# Shaping a minibinder for a tRNA-binding domain

Our target is a tRNA-binding domain-containing protein from Actinomycetota.

Target sequence: MEPAQAIQELDLVIGRVTSVAVHPGARGPSALLSLDLGGRGSREAPLPIAPDEAEKLVGSQVVCALGKEDAVVLAVHPHDAGLVLIRPDQEVEDGSPIA

Starting minibinder: SNLPPNWVNIDKILEDGEPKTIRMRASKLKEMLEEKVREGKVEVKIFGDEPDFQLVALIIRLPLRDEDTGEEEEFDVVMTYIVYKN

The two are predicted to dock like this:
């Protein structure tokens, strides 16, 4: 499969994590995040961490890249730590674009 | 109307357990990502291959500079998505 359209377009917006589920059928650590994008609607995106760890994100805002058919959450992997997310420095309206 | 966020934070825990937050301009992050994508410097890794789907990571290595301290460190920016199987 080609890389997601979201990466090619880099339409970056702020989404709020509203809920977390275990990804259906997944056997390894994989959470499915529900994201509220305000006027841009809602999306689901996977994150390769345990659902229990992902539950700590509920209520927080994260940076997402949107495509026409997909969405992804931007995370950062520092060398000696697990995945962390990129957050706005202040709460903003859900769906706010990064210019 | 509301303005887009000017700054983003990346929180990490150092090897010794001390917390650290890298603070940078949101537009700079976007510019660096766009440059890497334009140059084709994107690593693709499949980290889950299940009967009904694959979990795919796109990895872009960026030099992220803490605007408060001037310290610069290489990070992997990871974008994860799902590819459903028919």
């Amino acid at each position: 499969m080609e890389p997601a359209q979201a990466i090619q377009e880099l339409d970056l917006v702020i989404g709020r994590v509203t809920s977390v589920a275990v990804h259906p059928g997944a056997r390894g650590p994989s959470a499915l995040l529900s994201l509220d994008l305000g006027g841009r609607g809602s999306r689901e995106a996977p994150l390769p961490i345990a659902p229990d760890e992902a539950e700590k994100l509920v209520g927080s805002q994260v940076v997402c890249a949107l495509g026409k058919e997909d969405a992804v959450v931007l995370a950062v992997h520092p060398h000696d730590a697990g995945l962390v997310l990129i957050r706005p420095d202040q709460e903003v309206e859900d769906g706010s674009p990064i210019a | 109307s509301n303005l887009p966020p000017n700054w983003v934070n990346i929180d990490k825990i150092l090897e010794d357990g001390e917390p650290k937050t890298i603070r940078m301009r949101a537009s700079k992050l976007k510019e660096m990502l766009e440059e890497k994508v334009r140059e084709g410097k994107v690593e693709v890794k499949i980290f889950g291959d299940e009967p009904d789907f694959q979990l795919v990571a796109l990895i872009i290595r960026l030099p992220l500079r803490d605007e408060d301290t001037g310290e610069e460190e290489e990070f992997d920016v990871v974008m994860t998505y799902i590819v459903y199987k028919n």

All the structures and binding changes here are computational predictions, not experimental observations.

## Around the target's His23

Trial 1 combines Phe53Val and Ile82Ser. Between this variant and our baseline, the starting design, neither is predicted to bind better. On the binder's fourth strand, the smaller Val53 keeps the target's Gly25 but loses His23. On the fifth, Ser82 trades packing against the target's His23 and Pro46 for a hydrogen bond to that histidine. Perhaps gains and losses cancel. We keep the baseline.

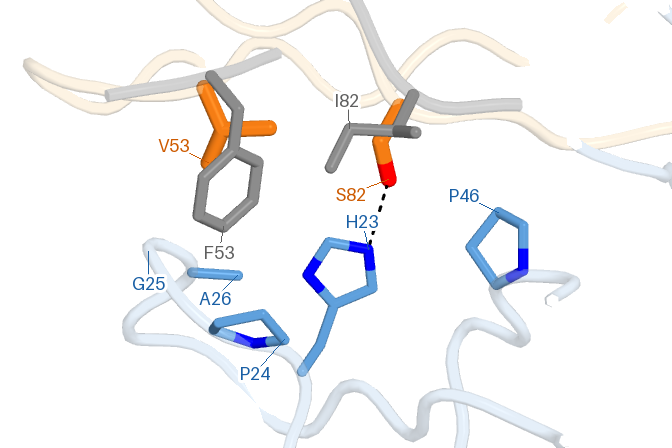
Phe53Val and Ile82Ser, with old side chains in gray and new in orange, beside target residues including His23, Gly25 and Pro46 in blue. In every panel, a dashed line is a polar contact in that particular model; only those that persist from model to model count as bonds in the text.

In trial 2, with Leu33Gln and Phe53Met installed, we expect a far inferior binder. The variant has no reliable bound arrangement, so we cannot read its contacts. Leu33, on the binder's helix, only grazes the target's Leu10, Leu12 and Leu74. Polar glutamine may suit that greasy neighborhood poorly, but we cannot separate its effect from the methionine's. Both are dropped.

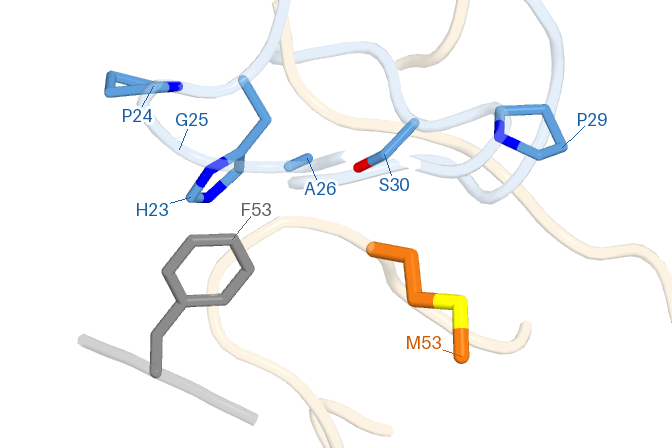
Phe53Met near the target's His23, Gly25 and Ser30, with the variant overlaid on the earlier design's pose.

Trial 3 brings Phe53Ile and Asp76Lys: probably indistinguishable from the baseline in predicted affinity. Ile53 lies against the target's Gly25 and Ala26, giving up His23. Lys76 keeps the backbone hydrogen bond to the target's His77 and adds packing there. A bond between backbones needs no particular side chain, which may be why the charge can flip. The baseline stays.

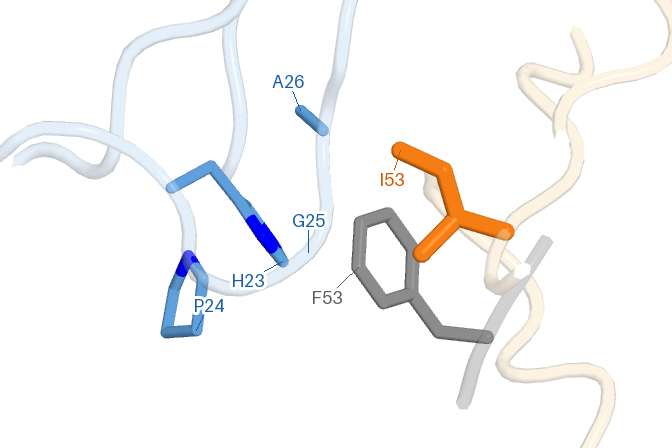
Phe53Ile beside the target's loop from His23 to Ala26.

## The first strand and the helix

With Asn9Ile and Val37Met, in trial 4, the modelled complex seems more tightly bound. Like the asparagine, Ile9 pairs its backbone with the target's Arg87 and touches Asp89; its branched side chain may favor the strand shape that this pairing needs. On the helix, position 37 switches from the target's Ile7 to Leu10, and the binder's Lys30 gains a hydrogen bond to that leucine's backbone. Either mutation could be responsible, and both enter the baseline.

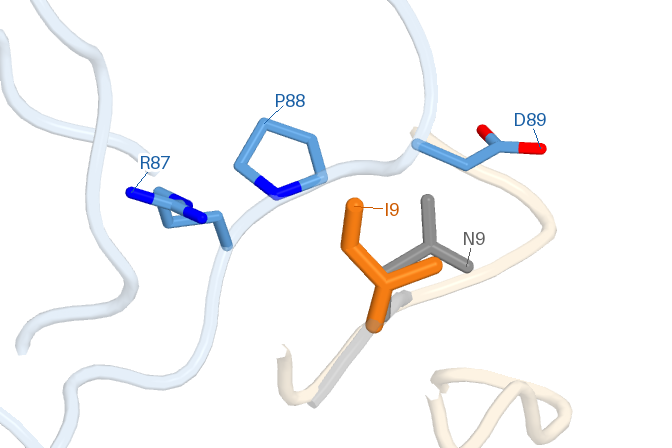
Asn9Ile alongside the target's Arg87, Pro88 and Asp89.

Trial 5 sets Asn6Ile and Phe75Leu against that baseline, and of the two designs, the variant is the better predicted binder. Asn6, in a binder loop, has no consistent partner, whereas isoleucine meets the target's Ile14, plausibly shielding hydrophobic surface from water. Leu75 keeps the target's Val76 but lets go of Pro78. We cannot divide the credit, and we carry both forward.

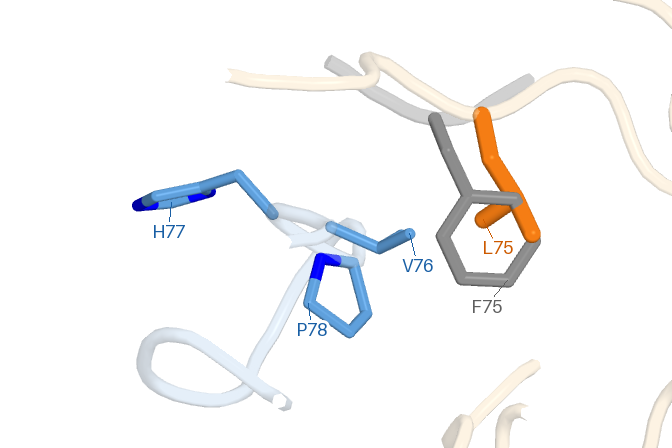
Phe75Leu next to the target's Val76, His77 and Pro78.

Install Ile10Thr and Lys30Ile, for trial 6, and the binder is predicted to be far weaker. Ile10 rests on the target's Val76 and Ile86, while the smaller, polar threonine only skims that area. Ile30 preserves packing against the target's Leu12 and Ile98, but has no amino group to hydrogen-bond with the backbone at Leu10 and Ile98. The whole binder shifts, too. Either loss could matter, and we keep neither mutation.

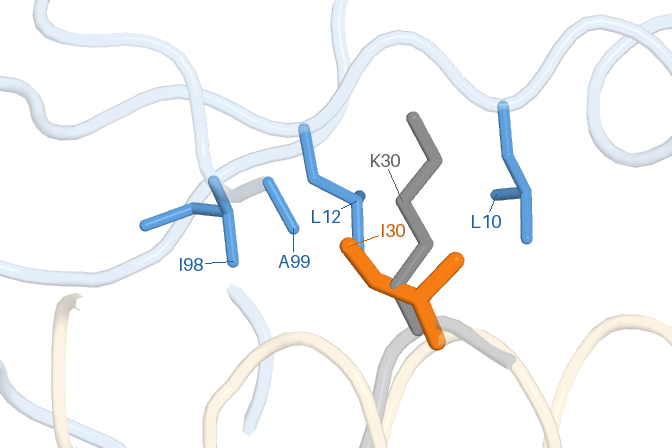
Lys30Ile among the target's Leu10, Leu12, Ile98 and Ala99.

Trial 7 gives us Lys12Tyr and Phe47Val: probably tighter than the baseline, the prediction says. In that baseline, Lys12 has no lasting contact. Tyrosine settles against the target's Pro78, and aromatic rings often pack well on proline. Val47, on the third strand, retains the target's Pro48 with less bulk. The ring contact is a tempting explanation, though it is not tested alone. Both mutations join the baseline.

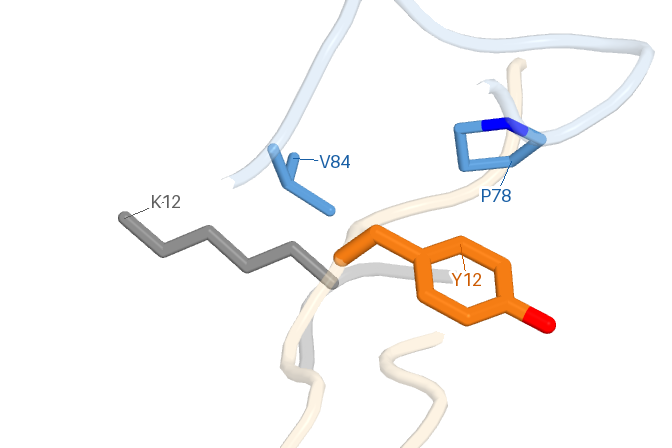
Lys12Tyr with the target's Pro78 and Val84.

With Glu15Arg and Ala26Tyr, in trial 8, the computed complex seems more loosely bound. Yet look at the local contacts. Arg15 replaces a like-charge pairing with a salt bridge to the target's Asp80. Tyr26 reaches beyond the target's Ile98 to Leu12, Ile14 and Val63, and hydrogen-bonds to the backbone nearby. Elsewhere, however, the binder's Ile6 loses the target's Ile14, and Lys30 loses its hydrogen bond to the target's Ile98. The large ring may be displacing its neighbors. We leave both out.

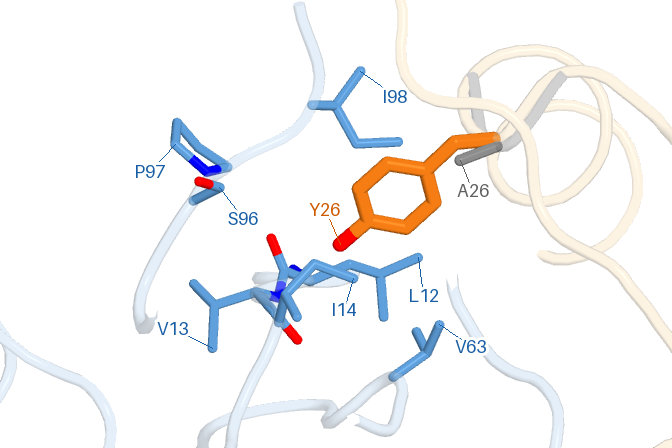
Ala26Tyr amid the target's Leu12, Val13, Ile14, Val63 and Ile98.

## The strands that pair with the target

Trial 9 makes Asp76Ala and Tyr81Arg, and neither variant nor baseline comes out ahead in predicted binding. Ala76 still pairs with the backbone of the target's His77, just as aspartate and lysine do. Arg81 still touches the target's Val72, presumably using its hydrocarbon stem in place of the ring. The baseline stands.

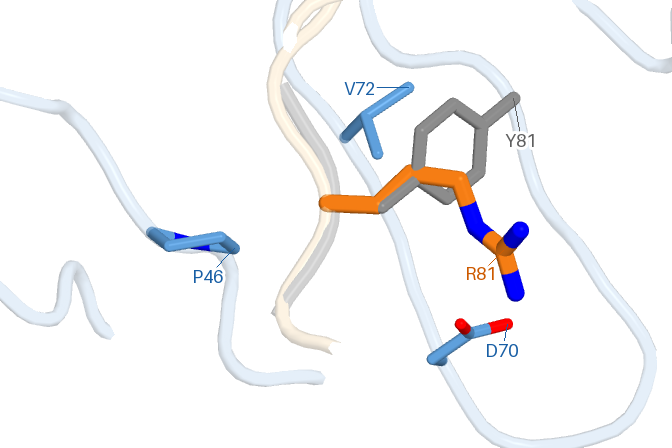
Tyr81Arg near the target's Pro46, Asp70 and Val72.

With Asp11Ile and Glu15Asn in place, trial 10 is expected to give an equivalent binder. Position 11 only brushes the target's Val84 either way, so isoleucine apparently finds little to bury. Asn15 removes a negative charge near the target's Asp80 and makes a backbone hydrogen bond with it. Lost packing at the binder's Trp7 and Leu75 may offset that. Neither mutation is retained.

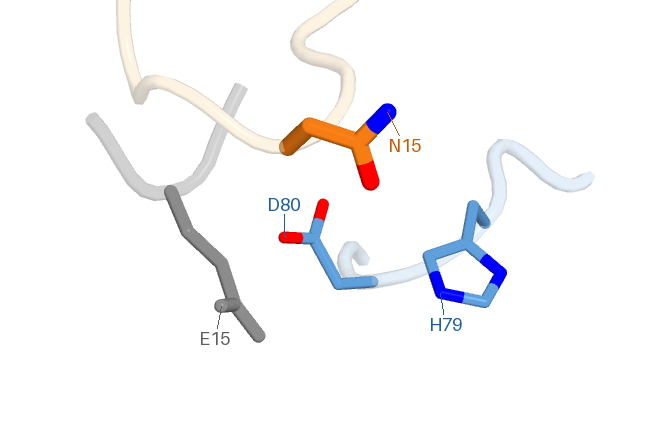
Glu15Asn beside the target's His79 and Asp80, with the old binder overlaid on the new pose.

For trial 11, take Ile9Val and Asp11Ser: probably level with the baseline in computed affinity. Valine, another branched strand-former, keeps the backbone bond to the target's Arg87 and the contact with Asp89. Ser11 hardly reaches the target's Val84, again suggesting that this side chain contributes little. We stay with the baseline.

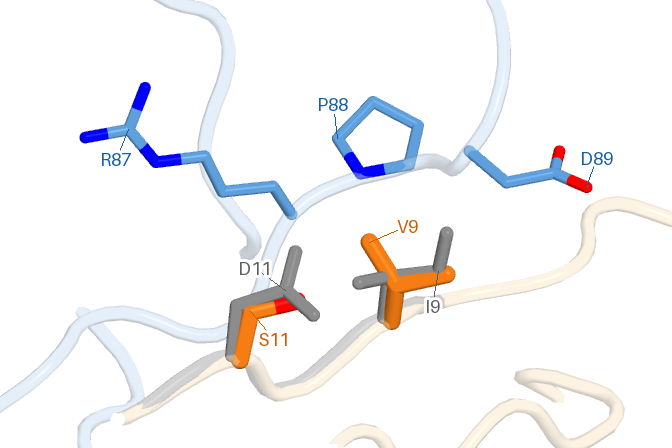
Ile9Val and Asp11Ser with the target's Arg87, Pro88 and Asp89.

## The hydrophobic face and the loops around it

Trial 12 pairs Ala26Leu with Leu29Tyr, and of the two designs, the baseline is predicted to bind better. Both helix side chains grow and find extra partners: Leu26 adds the target's Val63, and Tyr29 adds its Leu74. But the binder's Lys30 loses its hydrogen bonds to the target's backbone at Leu10 and Ile98. As in trial 8, added bulk may disturb that anchor. We set the pair aside.

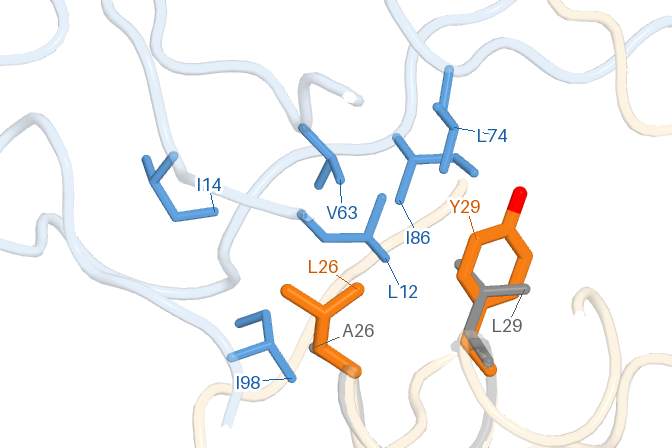
Ala26Leu and Leu29Tyr facing the target's Val63, Leu74, Ile86 and Ile98.

Put in Glu15Asn and Met37Leu, for trial 13, and we predict a comparable binder. This time Asn15 hydrogen-bonds to the target's His79, while Leu37 keeps the target's Leu10 and adds Ile7. Notice that the binder's Lys30 loses its bond to the target's Leu10 but keeps the one to Ile98, hinting that the latter matters more. The baseline is unchanged.

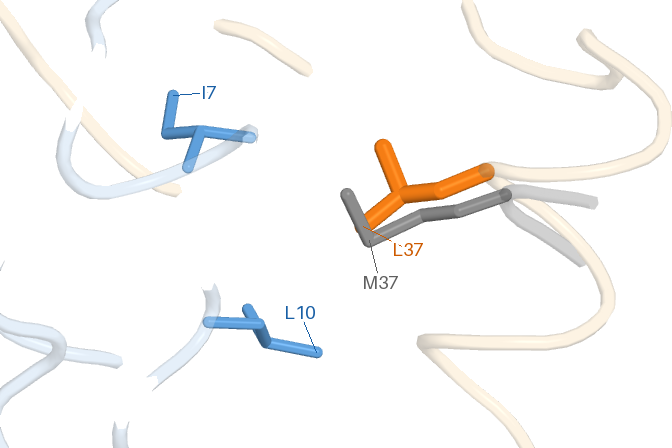
Met37Leu beside the target's Ile7 and Leu10.

Trial 14 offers Leu14Lys and Phe53Tyr: by prediction, probably no different from the baseline. Leu14 scarcely meets the target's Asp80, and lysine forms no stable contact despite its complementary charge. Tyr53 stays against the target's His23 and turns packing with Ser30 into a hydrogen bond, which may merely replace one to water. Neither goes forward.

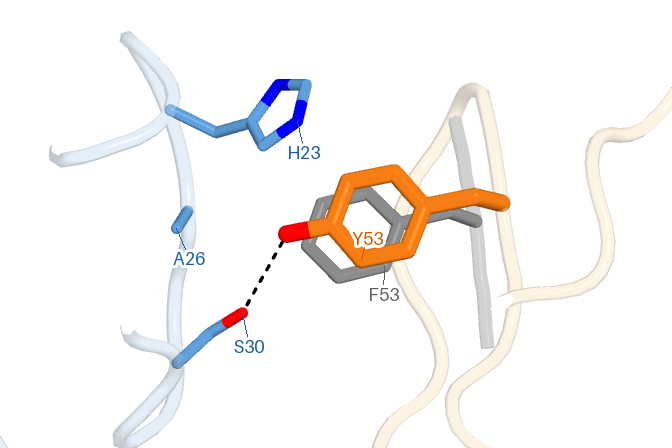
Phe53Tyr near the target's His23, Ala26 and Ser30.

With Ile10Tyr and Leu29Val, in trial 15, the modelled complex seems less tightly held. In the baseline, both positions press against the target's Ile86, one from the first strand and one from the helix. Tyr10 keeps only the target's Val76, and the shorter Val29 has no steady partner. Uncovering Ile86 is a likely cost, though we cannot apportion it. Both mutations are discarded.

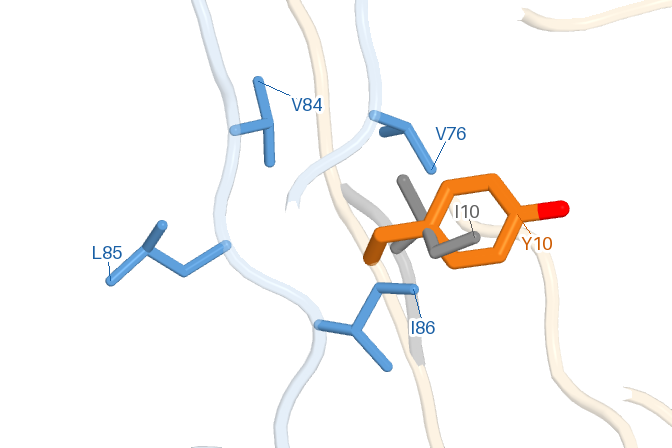
Ile10Tyr with the target's Val76, Val84, Leu85 and Ile86.

Trial 16 compares Tyr12Phe and Glu50Ser with the baseline, and the prediction favors neither design. Phe12 still sits on the target's Pro78, suggesting that the hydroxyl is dispensable. Ser50 gives up hydrogen bonds to the target's backbone at Arg27 and Gly28 and touches Gly25 instead. The contacts do not clearly explain why that loss is tolerated. The baseline holds.

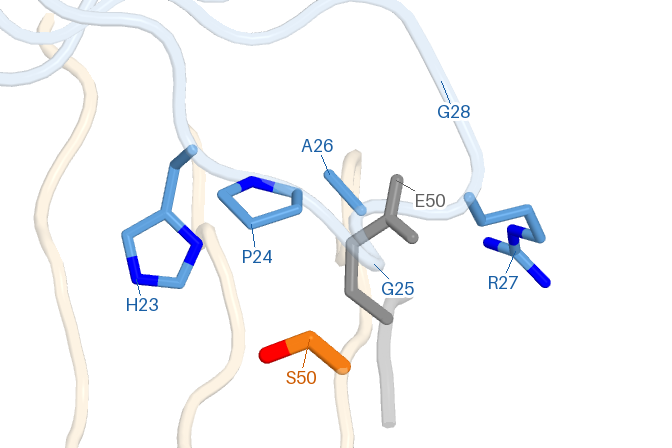
Glu50Ser along the target's loop from His23 to Gly28.

## The whole interface

Our best design is therefore the one from trial 7, carrying Asn6Ile, Asn9Ile, Lys12Tyr, Val37Met, Phe47Val and Phe75Leu. It is predicted to bind far better than the start.

Final sequence: SNLPPIWVIIDYILEDGEPKTIRMRASKLKEMLEEKMREGKVEVKIVGDEPDFQLVALIIRLPLRDEDTGEEEELDVVMTYIVYKN

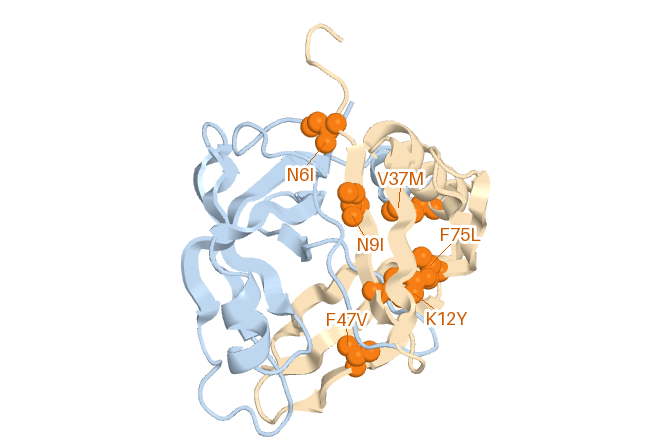
The whole final complex, with the target in pale blue, the binder in pale orange and side chains that differ from the start as orange spheres.

So what does this target want? The predictions favor a binder that pairs backbones along both its first and fifth strands: Trp7 and Ile9 with the target's Asp89 and Arg87, and Asp76 and Val78 with its His77 and Ala75.

Around that framework, they favor well-fitted hydrophobic side chains, though with mutations always in pairs, each assignment is an inference. Keep Ile10 and Leu29 over the target's Ile86. Offer isoleucine at position 6 to the target's Ile14, an aromatic ring at 12 to its Pro78, and methionine or leucine at 37 to its Leu10. At position 9, isoleucine or valine serves. Preserve Lys30, too: every variant seen to lose its hydrogen bond to the target's Ile98 has weaker predicted binding.

Binder positions 11, 15 and 76 appear to leave some freedom, as does 53 among valine, isoleucine, phenylalanine and tyrosine. The predictions discourage polar replacements at 10 and 33, resizing Leu29, and bulk in place of Ala26, even when that bulk brings new contacts of its own.